Scientist: The target is a DNA-binding response regulator from Streptomyces: MGQTSSGWLVPHRPCGAPPADEPGARVRILLAEDRDVYREGLFVLLSEIANAEVVGTAVDRKELVHQSTRLSPDVVVAGTSLVLPDGLPALSRLPEAVSGNTVMAAERDTDELLSAALAAGVHGYVPLSSPREDFDAAIQAVAAGGGFLPTHVTRRLVRNFHLVPRRTDRPAELELLSEREQQVFLLVGDGRSNREIARTLRVSEATVKSHVSRVLAKLELRDRVHAAQLVWRLGLGSPSLLPQT

The starting design is a 74-residue minibinder: GPRKERLYREHNRLLGALFTALERSKDAYDRLMAVIRAGKVGTPEWKRERAEFQRRFAEAEQAADDIEAFRKAN

Where do they meet?

Colleague: The binder's two helices lie along the target from about Ala144 to Arg166. Binder Phe19, Leu22 and Phe57 cover a nonpolar patch around target Leu157, Val158 and Phe161, while acidic side chains pair with target Arg155 and Arg166. Every structure and every gain, loss or tie here is a computational estimate, not a measurement.

Scientist: Would H11W be expected to hurt the binder's grip?

Colleague: No, it should improve it. Binder His11 rests only on target Phe148, whereas tryptophan spans His123 and the loop from Gly146 to Leu149. Its broad ring probably suits the exposed, glycine-rich backbone. The binder shifts and Asn12 loses its hold on that loop, but H11W becomes the running best.

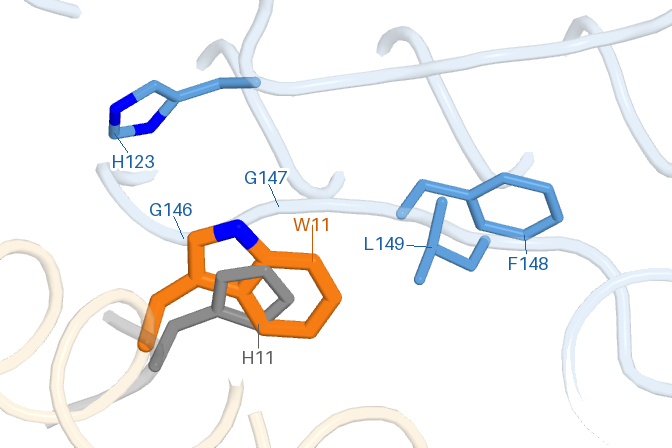
H11W beside target His123 and Gly146 to Leu149, with the old side chain gray, the new one orange and target residues blue. Here and below, any dashes link polar atoms that lie close in one sampled model; the text counts only contacts that most of the models share.

Scientist: Can F70L out-bind the running best in the predictions?

Colleague: No, it falls far short. Binder Phe70 only grazes target Gly146, and leucine makes no lasting contact. Binder Trp11 also loses target Leu149, so the ring may help position its neighbours.

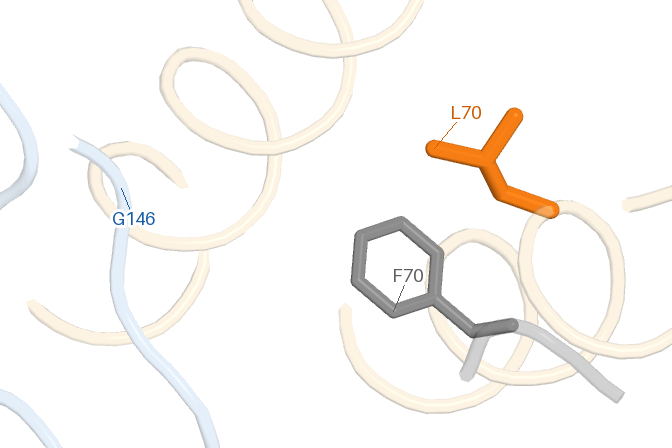
F70L near target Gly146.

Scientist: Tell me whether L7F leaves predicted binding better or worse.

Colleague: Much worse. Binder Leu7 sits against target Gly145, but phenylalanine finds no steady partner. The binder moves, and its Tyr8 loses a backbone hydrogen bond to Gly145. The ring may be too bulky here.

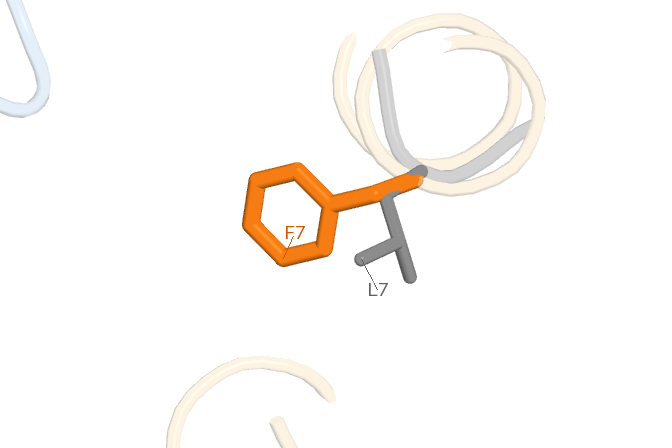
L7F, with no target residue close enough to be drawn.

Scientist: I need a binder at least as good as the running best. Is S25T predicted to clear that bar?

Colleague: No, it falls short. Binder Ser25 just brushes target His162. Threonine presses on target Phe161 instead, while binder Glu23 and Lys26 lose that ring and Glu23 loses its salt bridge to target Arg166. The added methyl seems to displace useful contacts.

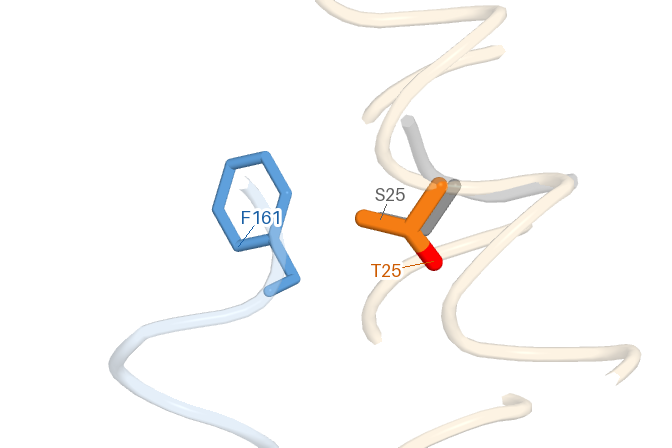
S25T beside target Phe161.

Scientist: Would K4H+F53L weaken the modelled grip?

Colleague: Yes, it would. Binder His4 touches target Ala144 and Gly145 as lysine does, while binder position 53, in the second helix, trades target His162 for Phe161. Binder Glu23 again loses both partners. Neither mutation can be blamed individually.

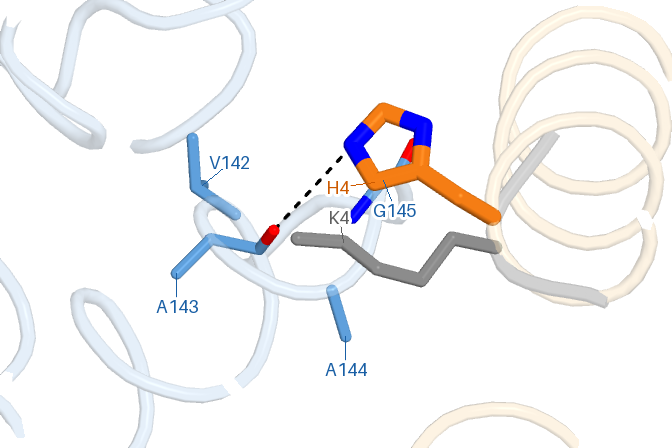
K4H beside target Val142 to Gly145.

Scientist: Is E23D expected to out-bind the running best?

Colleague: No, it comes out weaker. Binder Asp23 keeps the salt bridge to target Arg166 but loses glutamate's contact with target Phe161. Charge alone seems insufficient, with the extra methylene supplying reach and packing.

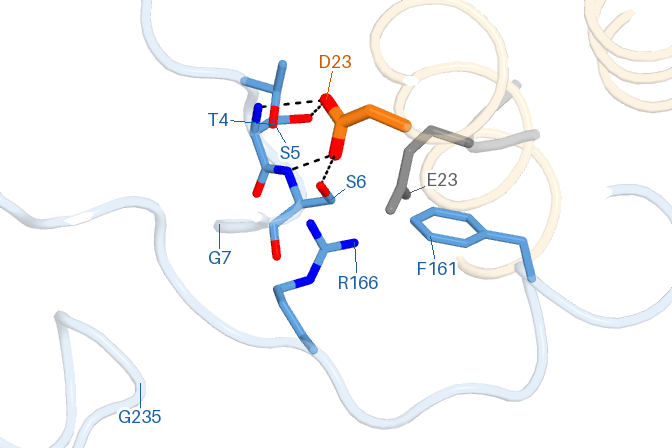
E23D near target Phe161, Arg166 and Thr4 to Gly7.

Scientist: Does L7N leave predicted binding better or worse?

Colleague: Neither; it looks about equal. Binder Asn7 keeps leucine's contact with target Gly145 and hydrogen-bonds to the backbone of Ala144, while binder Phe57 loses target His162. Size may matter more than polarity here. The running best keeps leucine.

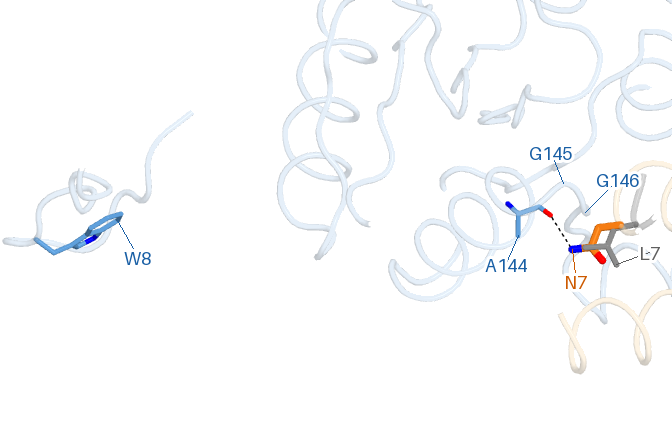
L7N beside target Ala144, Gly145 and Gly146.

Scientist: Does L15K at least match the running best in the predictions?

Colleague: No, it falls below it. Binder Leu15 lightly touches target Leu118 and Leu149. Lysine lies along Leu118 and hydrogen-bonds to the backbone of Val122, but the binder shifts, losing Trp11's contact with target Phe148 and Glu23's salt bridge. A charge probably sits poorly among these leucines.

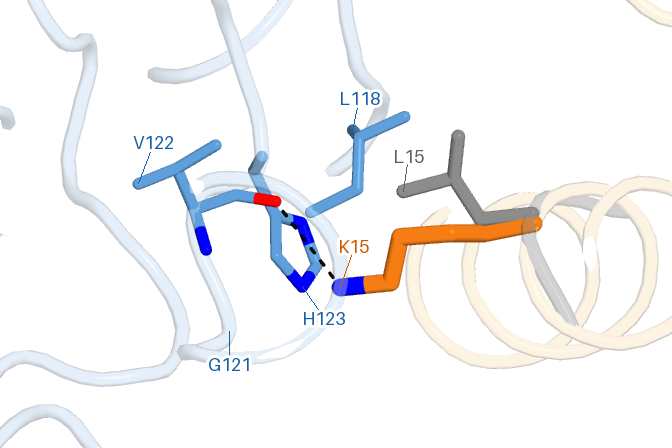
L15K near target Leu118, Gly121, Val122 and His123.

Scientist: Would Y8R+R71Q be expected to hurt binding?

Colleague: No, it should strengthen it. Binder Arg8 keeps tyrosine's contact with target His123 and backbone bond to Gly145, and exchanges contact with Gly100 for a hydrogen bond to Asn101. In the second helix, binder Gln71 gives up arginine's packing on target Phe148 but retains the hydrogen bond to Leu149's backbone. Binder Phe70 also settles onto target Gly146. The credit can't be divided, and both mutations join H11W in the running best.

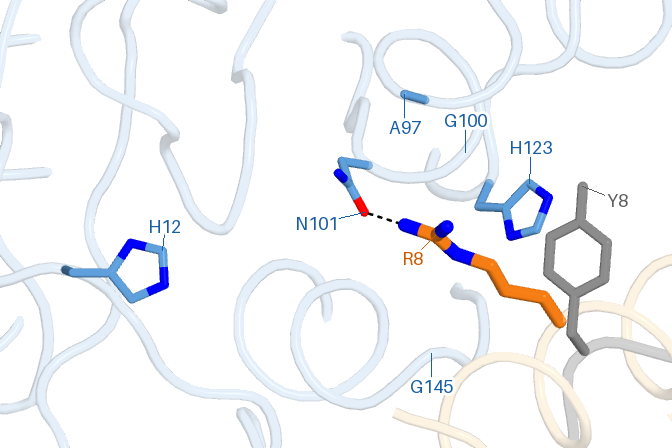
Y8R near target Gly100, Asn101, His123 and Gly145.

Scientist: Can G1S beat that in predicted binding?

Colleague: No, it ties and is not kept. Neither glycine nor serine at the binder's tip holds a steady contact with the target.

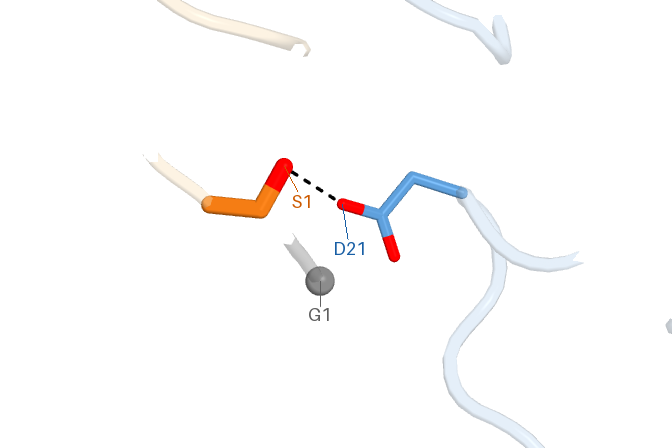
G1S near target Asp21.

Scientist: Tell me whether S25L makes modelled binding better or worse.

Colleague: Far worse. Where binder Ser25 skims target His162, leucine leans on Phe161. Binder Phe19 and Glu23 lose that ring, and Lys26 stops packing against target Arg166. As with threonine, a larger residue appears to compete with its own neighbours.

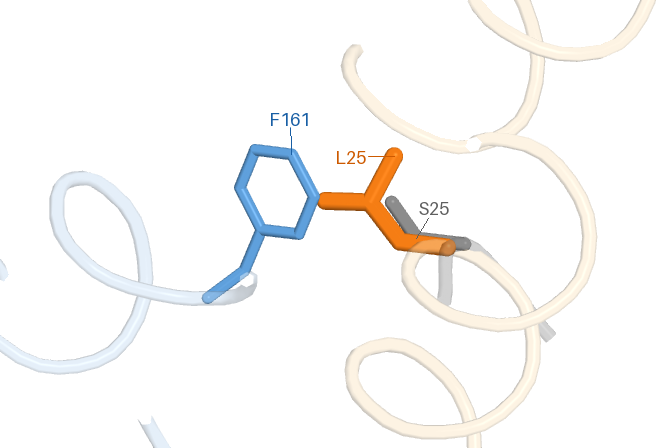
S25L beside target Phe161.

Scientist: I need to equal the running best or better. Is L7F+S25P predicted to do that?

Colleague: No, it misses by a wide margin. Binder Phe7 does touch target Ala144 and Gly145 this time. Binder Pro25 meets target Phe161, which binder Phe19 and Glu23 lose. Proline may also distort the helix, but L7F fares badly alone, so proline's share is unclear.

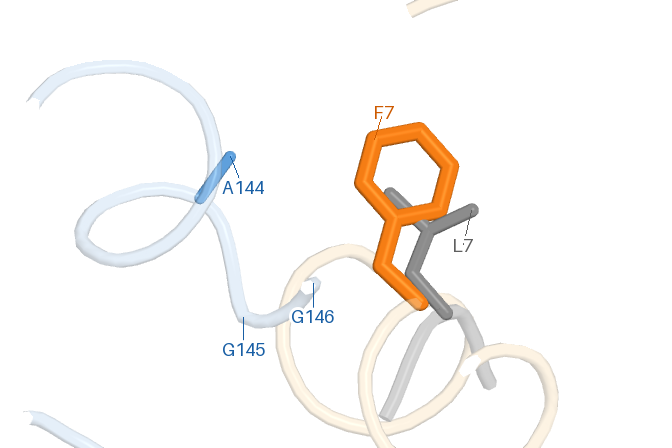
L7F beside target Ala144, Gly145 and Gly146.

Scientist: Would E61K hurt the predicted grip?

Colleague: Yes, severely. Binder Glu61 lightly touches target Arg155 and Val158, and lysine grazes only the valine. Repulsion from Arg155 could explain why the binder shifts, with its Phe19 and Glu23 losing target Phe161 and Glu23's salt bridge breaking.

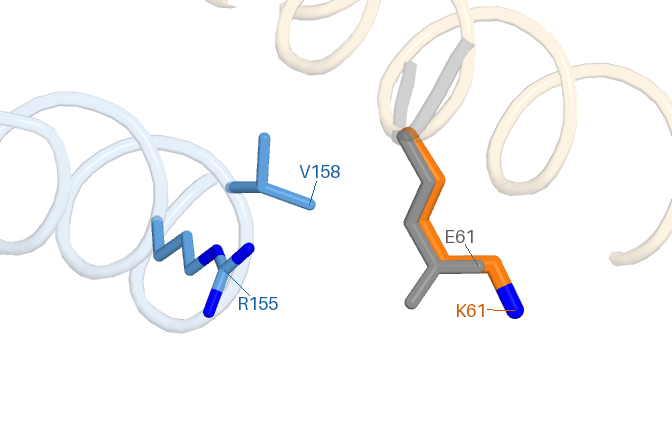
E61K near target Arg155 and Val158.

Scientist: Can Q71A out-bind the running best in the model?

Colleague: No, it falls well behind. Alanine cannot make binder Gln71's hydrogen bond to the backbone of target Leu149 and hardly reaches Thr151. Binder Lys4 and Leu7 also slip off target Gly145. Arginine and glutamine both supply that bond, which probably steadies this end of the interface.

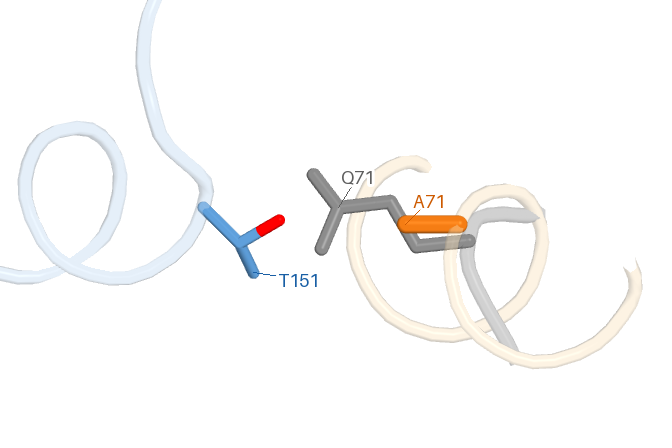
Q71A near target Thr151.

Scientist: Is binding predicted to be better or worse with D65N?

Colleague: About the same, so aspartate stays. Binder Asp65's salt bridge to target Arg155 becomes a hydrogen bond. That may suffice because binder Glu68 still offers the arginine a negative charge.

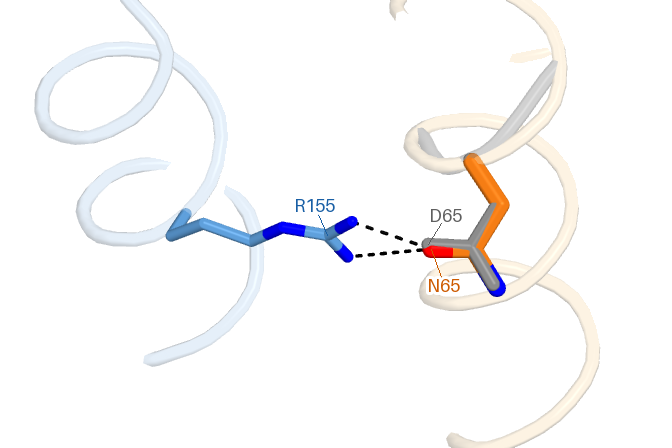
D65N beside target Arg155.

Scientist: Does L15V+F19L meet the bar of the running best in predicted binding?

Colleague: Yes, it matches it, without replacing it. Binder Val15 touches target Leu118 as leucine does. Binder Leu19 keeps Leu118 and adds Ala119, but loses phenylalanine's contacts with Leu157 and Phe161. Smaller nonpolar residues seem tolerated here, at least together.

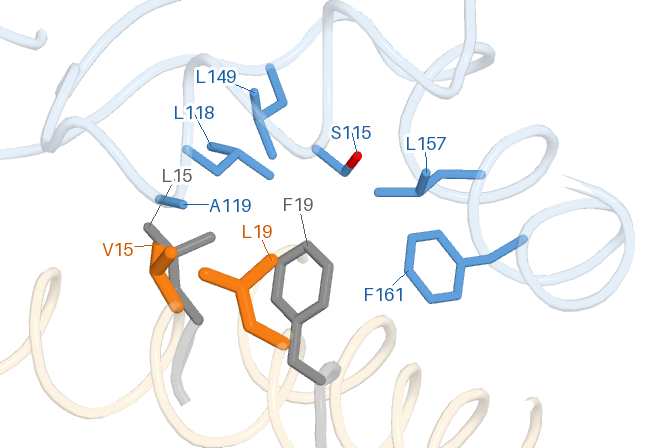
L15V+F19L near target Leu118, Ala119, Leu149, Leu157 and Phe161.

Scientist: Which design is best overall?

Colleague: The one carrying Y8R+H11W+R71Q, predicted to bind far better than the start, with a confidently modelled interface: GPRKERLRREWNRLLGALFTALERSKDAYDRLMAVIRAGKVGTPEWKRERAEFQRRFAEAEQAADDIEAFQKAN

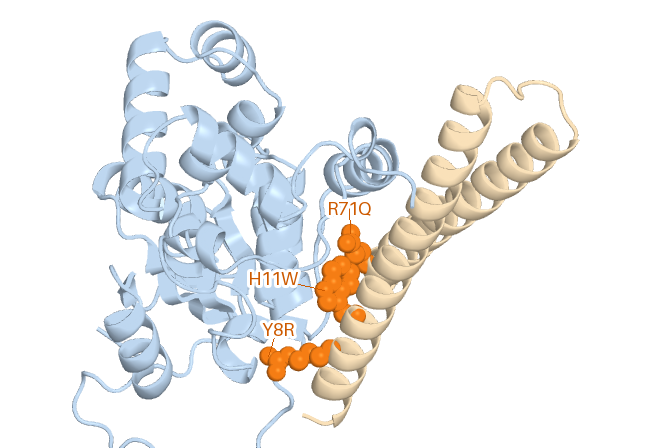
The final complex, with the target pale blue, the binder pale orange and the side chains that differ from the start as orange spheres.

Scientist: What does this target want from a binder?

Colleague: At the target's Gly145 to Leu149 loop, the predictions favor a broad aromatic at binder position 11, phenylalanine at 70 and a long hydrogen-bond donor at 71, with Arg8 and Gln71 supported as a pair. In the middle, they favor nonpolar residues at binder positions 15 and 19, beside the Leu22 and Phe57 that cover target Val158.

Around target Arg166, the best design keeps acidic binder residues at 23, 27 and 30, with glutamate's reach preferred at 23. Near target Arg155 it keeps binder Glu61 and Glu68, while 65 can be neutral and polar.

The predictions argue against a bulky ring at binder position 7, lysine at 15 or 61, and outgrowing serine at 25, where a new contact with target Phe161 repeatedly comes at the expense of existing ones.